Antibody recognition of a helical face on a VapC family toxin

A single arginine stands out at this site. Around it lies a mostly greasy helical surface of leucines, isoleucine and valine, with a short loop carrying two glutamines and an aspartate close by. A binder here has to cover the oily ridge while giving the arginine, the aspartate and the amides suitable partners. The target is a type II toxin-antitoxin system VapC family toxin from Cyanobium, and the binder is an antibody Fv, a heavy and a light variable domain. Every structure and every binding outcome below was computed, not measured, and any of them may be mistaken.

Target sequence: MRSLVYVDSCVLIYALEHHSQFGEAARRCLANQLAEDRTLAISPLVQLECLVQPLARQQIDLLVSYQSWLRQFEWLSINDASFAHATALRAIHGLKTPDAIHLATALQHGCVALITNDNRLEKVQVDLVCLSITAST

Starting binder, heavy then light chain: VH: QVQLQQPGAELVKPGASVKLSCKASGYTSTVYMDNWVKQRPGQGLEWIGNILKEFDFLNYNEKFKRKATLTVDTSSSTAYMQLSSLTSDDSAVYYCVRVTRDSDGFSYWGQGTLVTVSA VL: DIVMTQAAPSVSVTPGESVSISCRSSKSDDDDDDDDFLYWFLQRPGQSPQLLIYRVSNRASGVPDRFSGSGSGTAFTLRISRVEAEDVGVYYCLQLEHHPATFGAGTKLELK

Modelled complex:
Amino acid sequence: MRSLVYVDSCVLIYALEHHSQFGEAARRCLANQLAEDRTLAISPLVQLECLVQPLARQQIDLLVSYQSWLRQFEWLSINDASFAHATALRAIHGLKTPDAIHLATALQHGCVALITNDNRLEKVQVDLVCLSITAST
Amino acid sequence: QVQLQQPGAELVKPGASVKLSCKASGYTSTVYMDNWVKQRPGQGLEWIGNILKEFDFLNYNEKFKRKATLTVDTSSSTAYMQLSSLTSDDSAVYYCVRVTRDSDGFSYWGQGTLVTVSA
Amino acid sequence: DIVMTQAAPSVSVTPGESVSISCRSSKSDDDDDDDDFLYWFLQRPGQSPQLLIYRVSNRASGVPDRFSGSGSGTAFTLRISRVEAEDVGVYYCLQLEHHPATFGAGTKLELK
């Protein structure tokens, strides 16, 4: 079984929408994980965060592109235990609610890493490695 | 290339309902967003709401939430808007506008249906 | 709701001259979203609105290059160079960034 690597929503947004500053770094980070024979994972929260603005702004091409791309990831469930764990993570580390749910979901499914562009998530000391797309060499 | 066909006119009585249709041709995907826009004679444009049935997306301008009901029949690529409890304030041209994968913004407009509410 | 203000309800232009039409958004600076989903339409007499410019500055297919859009933040401009008779009508801006979608009140272009 390949190791699971959880991907934060912003990383996928930067990669697919070709963000001028972070897009190439995001795509490179995802490719590096695949080259290490790891499985990229997401959750329904990742889909929610990716689709909100395209729906609101009626970007139909982007919606179709996200749907097609997200189907290729391993999908991790979110349940009552995920929310309970996220509550604790939020209370302990001062995380915003979406970040706490991402992290709780990754931990509960045994992900070995979480890819993000959020320095605050990098500093959280938990049983997985938080990988920044902008990490220094 | 997408063409939207709307009936030209509807004459209705106060207190009744009317169901306006917008039939599309020239587009084969089931992923499209249909918008509805109101224009009173000699007045500006008001956005009523939009619907993307495949995503269970249905959204109304609060001003029209109790007036309009949006639906789509994807098998015929036809959008519908029902207007209820009609008054003279509802007399206007109603446009359907479709956003597709190959368009940005409001590229495809129907010719509009003139609804006239009179005793 | 976001209010889109077109300060001039009408403009009169001599054929061949240039004109600019303005549109201003009431959106808050509190939003970290710099994206500008701002659109321009022409409604000629007796016709449906026609898309001219999408996302501030991109010309829609088939629209002459004498139409151009510019702006950022809360202030946007449609420029029409070498105005022709076919440009007569009402010009509307539209924002699609914030719910509900809102149009400006329109600016009527007339020939002198």

Binder residues are numbered sequentially along each chain, not by an antibody scheme. In the starting model, heavy F55 covered target L51, L55, L63 and Q67, and heavy F57 lay on L55. Heavy V31 met V64, heavy V99 met I60, and heavy M33 and N35 both engaged Q58, the latter by a hydrogen bond. Heavy R101 formed a salt bridge with D61. On the light chain, F37 rested on R57 and Q59, and E97 paired with R57 by charge. Each round below altered the working design, the best binder so far.

1. In our computational screen, heavy N50H/L52R with light F37N was predicted to weaken binding greatly, so the working design stayed as it was. Heavy N50 and L52, both in CDR-H2, had made only marginal contact. H50 gained a hydrogen bond to target Q58 and contact with L55, while R52 settled on I60. Light N37, in CDR-L1, kept R57 but lost Q59. The new contacts did not rescue the design; one plausible reason is that a charged arginine is a poor replacement for leucine beside the target's leucines.

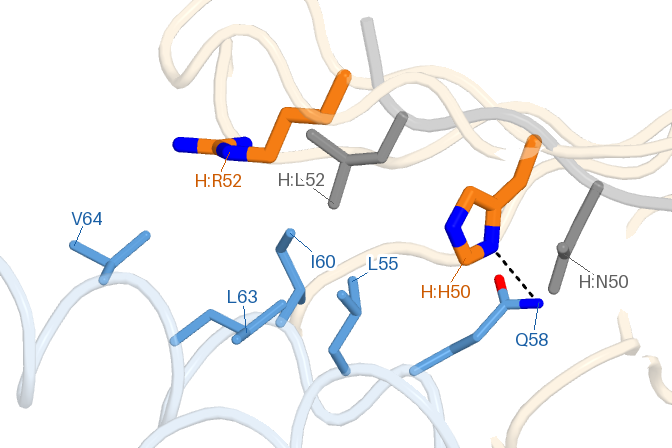
Heavy L52R and N50H near target L55, Q58, I60, L63 and V64, with the old side chains in gray, the new ones in orange and the target's residues in blue. Here and below, any dashes link polar atoms that lie close in one sampled model; the description keeps to bonds found in a majority of the models.

2. Swap in heavy V99Q with light F37Q and the binder was predicted to end up weaker than the working design, which was retained. Heavy V99, in CDR-H3, had rested on target I60; Q99 only grazed it. Light Q37 likewise kept just a faint touch on R57. Heavy N35's hydrogen bond to Q58 and heavy R101's salt bridge with D61 also vanished from the model. Polar glutamine probably suits the greasy I60 less well than valine, though the two swaps cannot be separated.

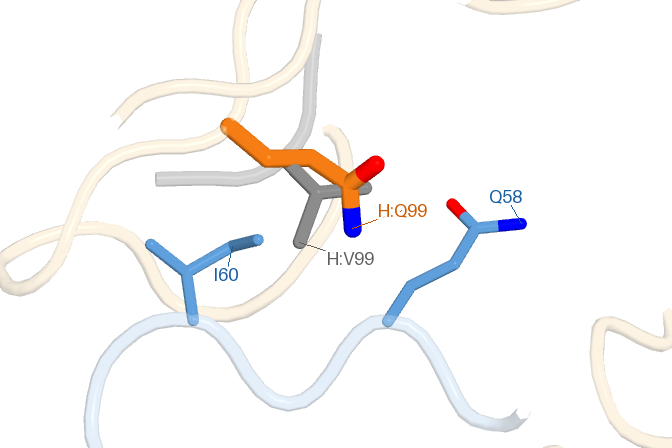
Heavy V99Q beside target Q58 and I60.

3. The heavy M33I variant, paired with light F37I, was set against the working design, and its predicted binding was far inferior; neither swap was carried forward. Heavy I33, in CDR-H1, still covered target Q58 and even added I60. Light I37 held R57 but let go of Q59, which the phenylalanine had also covered. The flat aromatic ring may serve this polar pair better than a branched aliphatic chain, but the contacts do not account for so large a drop.

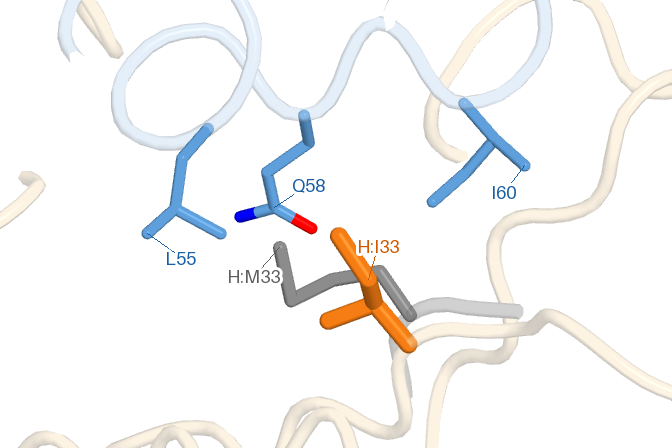
Heavy M33I beside target L55, Q58 and I60.

4. In our computational screen, heavy R101K with light D33W was predicted to leave binding about unchanged, and the working design was not replaced. Heavy K101, in CDR-H3, stayed against target D61 and V64 and added I60, although the salt bridge was no longer seen. Light W33, in CDR-L1, merely brushed H19, where D33 had made no steady contact. Lysine keeps the positive charge near D61, which may be why the exchange was tolerated.

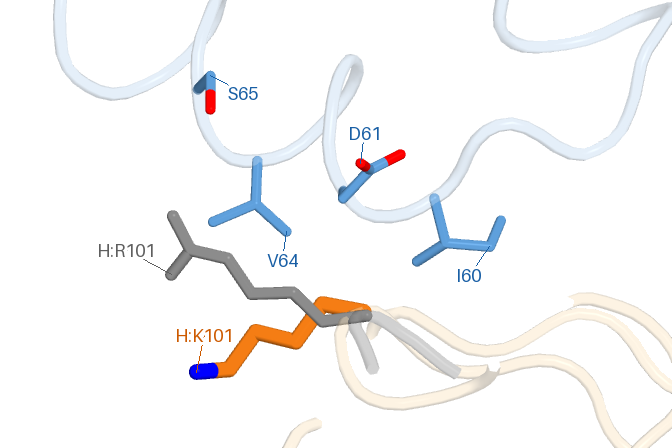
Heavy R101K near target I60, D61, V64 and S65.

5. Swap in heavy N35S with light D33N/D35E and the binder was predicted to end up weaker, so the working design held its place. Heavy N35, in CDR-H1, had given target Q58 a hydrogen bond; S35 barely reached it. Light N33 just touched R57, and light E35 found no steady partner. The salt bridge between heavy R101 and D61 disappeared, while light E97 gained packing and a backbone hydrogen bond to R57. Serine's shorter side chain probably explains the missing bond to Q58, though not necessarily the whole loss.

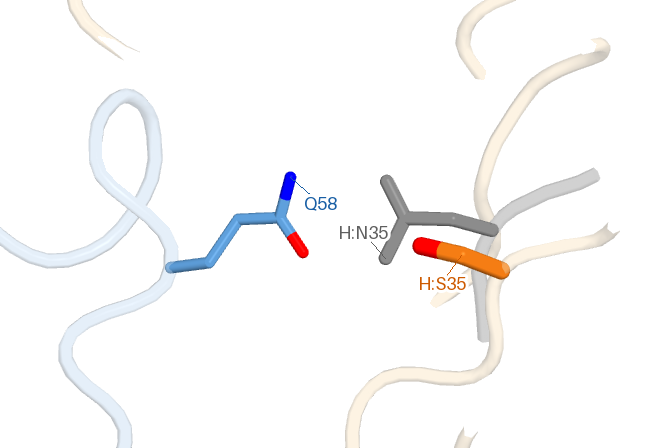
Heavy N35S facing target Q58.

6. The light D35K/F37Y variant was set against the working design, and its predicted binding was nearly indistinguishable; the working design was left alone. Light Y37 rested on target R57 and Q59 just as F37 had. Light residue 35, also in CDR-L1, had no steady contact as aspartate or as lysine. Tyrosine retains the aromatic ring, which likely accounts for the preserved contacts.

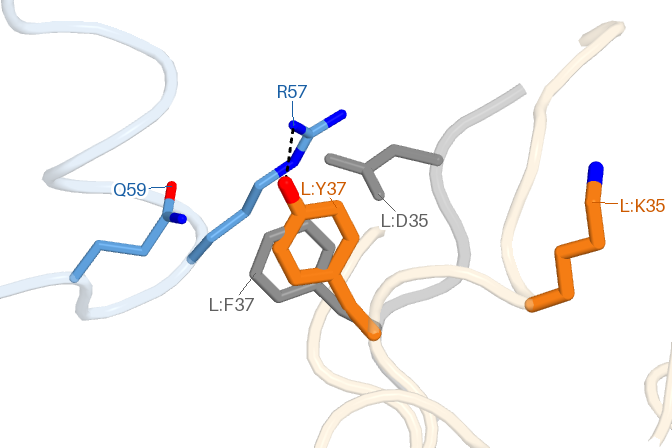
Light F37Y and D35K near target R57 and Q59.

7. In our computational screen, heavy M33H/F55Y/F106Q was predicted to weaken binding greatly, and all three swaps were set aside. Before the change, heavy F55, in CDR-H2, covered target L51, L55, L63 and Q67, M33 lay on Q58, and F106, in CDR-H3, skimmed Q58. Afterwards the model gave no dependable placement, so no new contacts can be read. Each swap added polarity, which may fit poorly where the binder meets the leucines, but the culprit cannot be singled out.

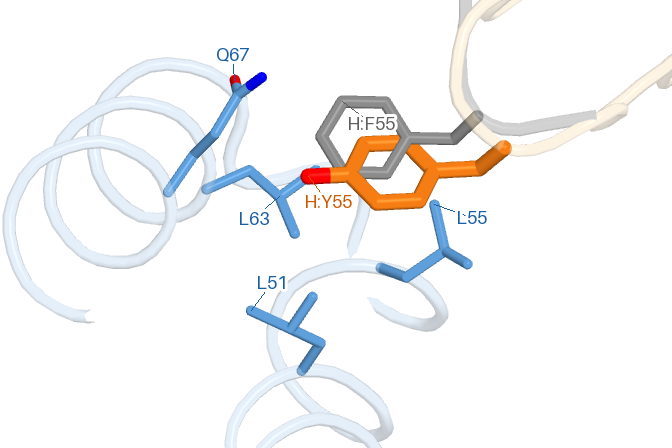
Heavy F55Y facing target L51, L55, L63 and Q67.

8. Swap in heavy F55I/T100I/F106L and the binder was predicted to end up far weaker; the working design remained in use. Heavy I55 kept target L55 but lost L51, L63 and Q67. Heavy I100 and L106, both in CDR-H3, made the same slight contacts as their predecessors. Heavy R101 lost V64 and its salt bridge with D61, while heavy D102 packed on Q59 and its side chain formed hydrogen bonds to the backbones of I60 and D61. Isoleucine is greasy but smaller than phenylalanine, so it probably covers less of the leucine cluster.

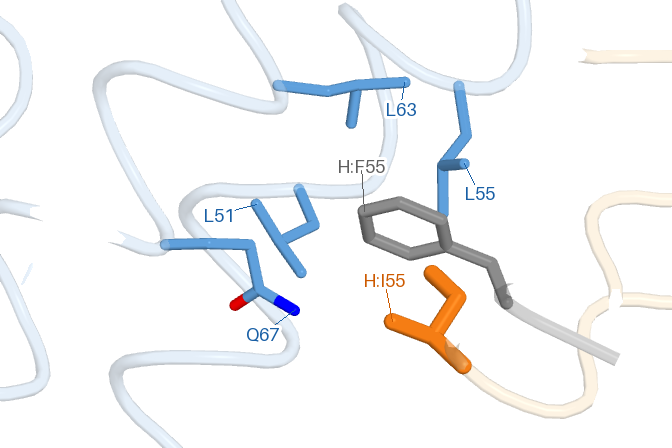
Heavy F55I facing target L51, L55, L63 and Q67.

9. The heavy N35D/L52F variant was set against the working design, and its predicted binding was far inferior, so both original residues stayed. Heavy N35 had supplied the hydrogen bond to target Q58, and L52 had lightly touched L55, I60 and L63. The model of the variant was too uncertain to show what replaced them. D35 introduces a negative charge and F52 a bulkier side chain; either might disturb the fit, and this round cannot tell which.

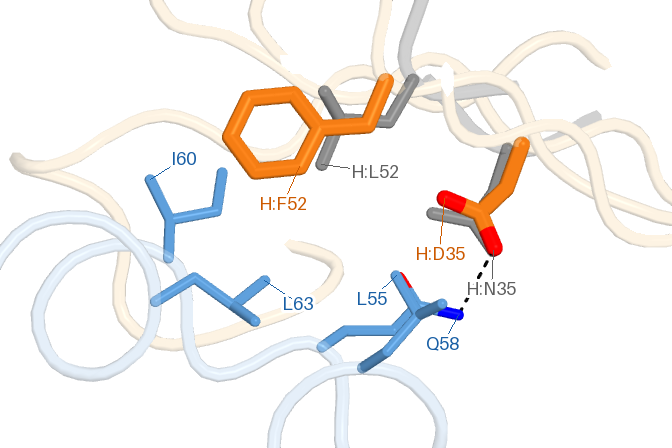
Heavy L52F and N35D near target L55, Q58, I60 and L63.

10. In our computational screen, heavy F57W/R101K with light L96Y was predicted to weaken binding greatly, and the working design was kept. Heavy F57, in CDR-H2, had packed on target L55, heavy R101 had bridged to D61, and light L96, in CDR-L3, had lightly touched A56, R57 and Q58. No trustworthy arrangement emerged for the variant. K101 had been tolerated in other company, so the added bulk of W57 or Y96 may be to blame, but that is only a suspicion.

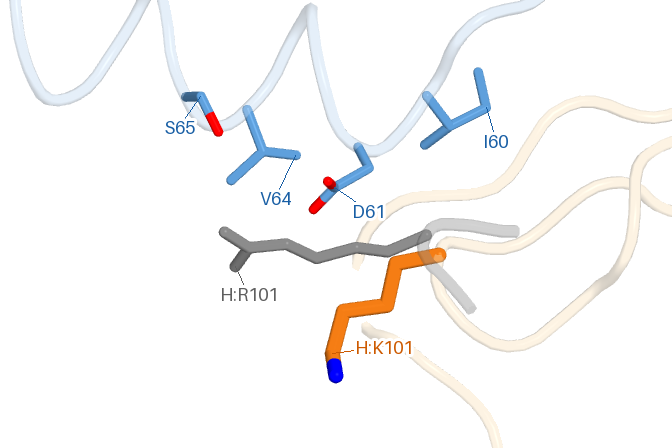
Heavy R101K laid onto the earlier design's pose, near target I60, D61, V64 and S65.

11. Swap in heavy F57Y with light P100L and the binder was predicted to end up far stronger, and this pair became the new working design. Heavy Y57 stayed on target L55, and light L100, in CDR-L3, touched nothing steadily, as P100 had not. Light L96 now packed on R57 and Q58. Against that, heavy F55 lost Q67, and heavy R101 lost its salt bridge with D61 while still lying against it. Tyrosine keeps an aromatic ring over L55, but the contacts do not explain the size of the gain or divide it between the swaps.

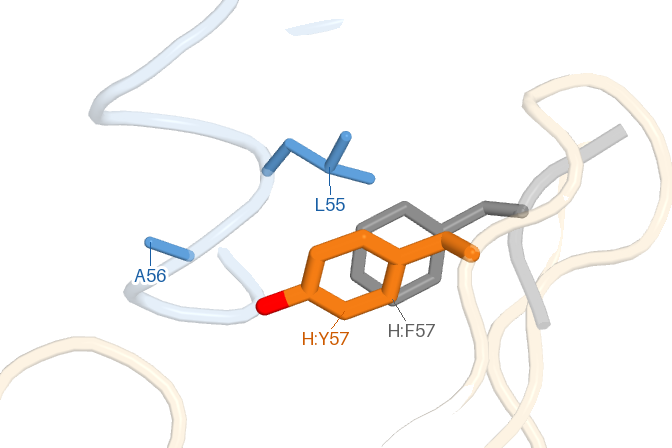
Heavy F57Y beside target L55 and A56.

12. The heavy V31I/N35S variant was set against this new working design, and its predicted binding was far inferior; neither swap was adopted. Heavy V31, in CDR-H1, had packed on target V64, and N35 had bonded to Q58. With no reliable placement for the variant, their replacements' contacts are unknown. Serine probably reaches Q58 less well than asparagine, but the part played by I31 stays open.

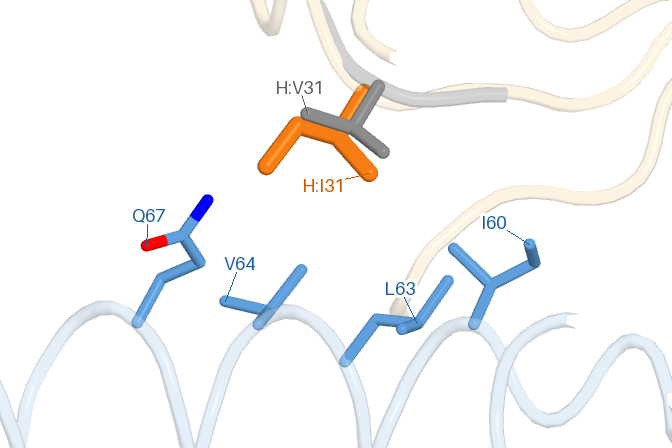
Heavy V31I near target I60, L63, V64 and Q67.

13. In our computational screen, heavy V31P with light E97Y/H99A was predicted to strengthen binding, and the trio was carried forward. Heavy P31 still packed on target V64. Light residue 97, in CDR-L3, had no steady contact in the preceding working design and gained none as tyrosine. Light A99 packed on A56, which H99 had only skimmed. A small, nonpolar side chain plausibly suits the target's alanine, though no swap was tested alone.

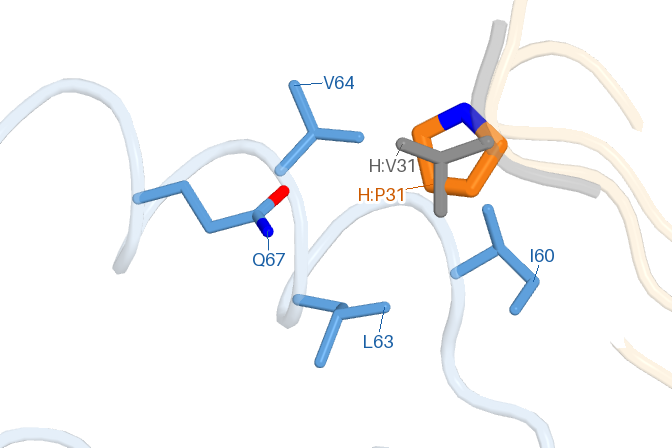
Heavy V31P near target I60, L63, V64 and Q67.

14. Swap in heavy N35H/F55W/V99I and the binder was predicted to end up far weaker, so the working design was unchanged. Most direct contacts survived: H35 bonded to target Q58, W55 covered L51, L55 and L63 and added Q67, and I99 stayed on I60. Heavy N50 and Y57 gained hydrogen bonds, to Q58 and to the backbone of L55. Yet heavy F106 lost Q58, and light L96 and A99 lost their packing on R57 and A56, although A99 gained a backbone hydrogen bond with A56. The larger side chains may have disturbed the fit elsewhere, but the contacts do not settle it.

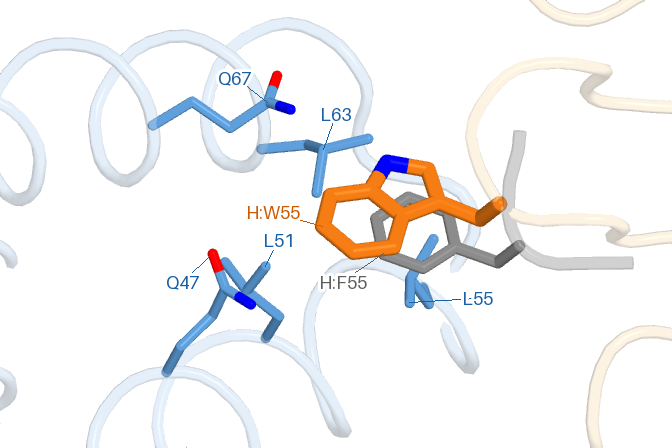
Heavy F55W near target Q47, L51, L55, L63 and Q67.

15. The heavy N50H/R101Y variant was set against the working design, and its predicted binding was far inferior; both swaps were dropped. Heavy H50 bonded to target Q58 and packed on it, Y101 stayed against D61 and V64, and P31 added L63. On contacts alone this looks no poorer. Tyrosine lacks arginine's positive charge, a likely drawback beside D61, though H50 may share the blame.

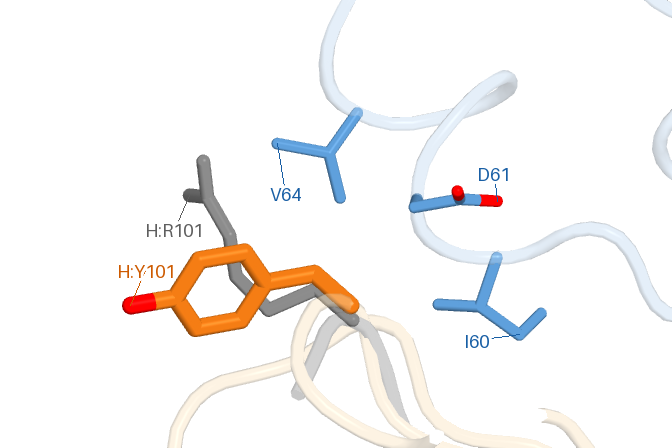
Heavy R101Y near target I60, D61 and V64.

The best design overall was therefore the one reached with heavy V31P and light E97Y/H99A, built on heavy F57Y and light P100L. It was predicted to bind far more strongly than the starting binder.

Final binder, heavy then light chain: VH: QVQLQQPGAELVKPGASVKLSCKASGYTSTPYMDNWVKQRPGQGLEWIGNILKEFDYLNYNEKFKRKATLTVDTSSSTAYMQLSSLTSDDSAVYYCVRVTRDSDGFSYWGQGTLVTVSA VL: DIVMTQAAPSVSVTPGESVSISCRSSKSDDDDDDDDFLYWFLQRPGQSPQLLIYRVSNRASGVPDRFSGSGSGTAFTLRISRVEAEDVGVYYCLQLYHALATFGAGTKLELK

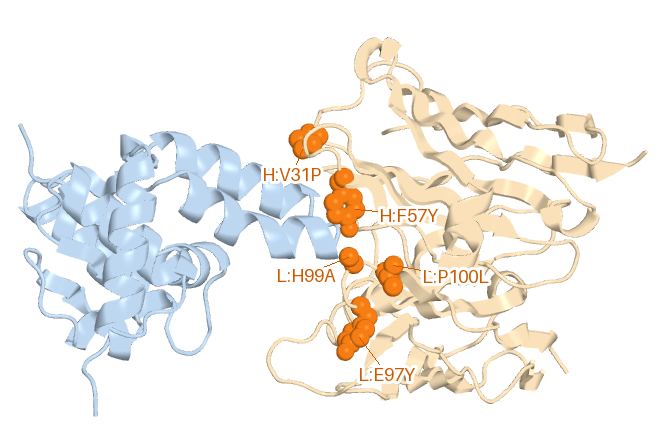
The whole final complex, with the target in pale blue, the binder in pale orange and the side chains that differ from the start as orange spheres.

What this target wants, as far as the predictions favor anything, is a greasy, well-fitted heavy chain. Phenylalanine at heavy 55 covers L51, L55 and L63; tyrosine, isoleucine and tryptophan there all came in much weaker combinations. Heavy 57 favors an aromatic ring on L55, with tyrosine in the best design and tryptophan in a failed group. Small nonpolar residues suit heavy 31 and 99, against V64 and I60: proline appeared in the improved design at 31, and valine was never bettered at 99.

Asparagine at heavy 35 is worth keeping for Q58, since serine, aspartate and histidine all arrived in weaker designs. Heavy 101 favors a positive charge near D61; lysine was tolerated once but also appeared in a failed combination. On the light chain, an aromatic residue at 37 suits R57 and Q59, where phenylalanine and tyrosine fared alike. In the final model, light D34 forms a salt bridge with R57, and light A99 fits A56.

The predictions advise against charge or extra bulk at heavy 52, histidine at heavy 50, and polar or branched replacements for light F37. Because most swaps came in company, these are leanings rather than rules. New contacts alone were no guarantee of a better predicted binder.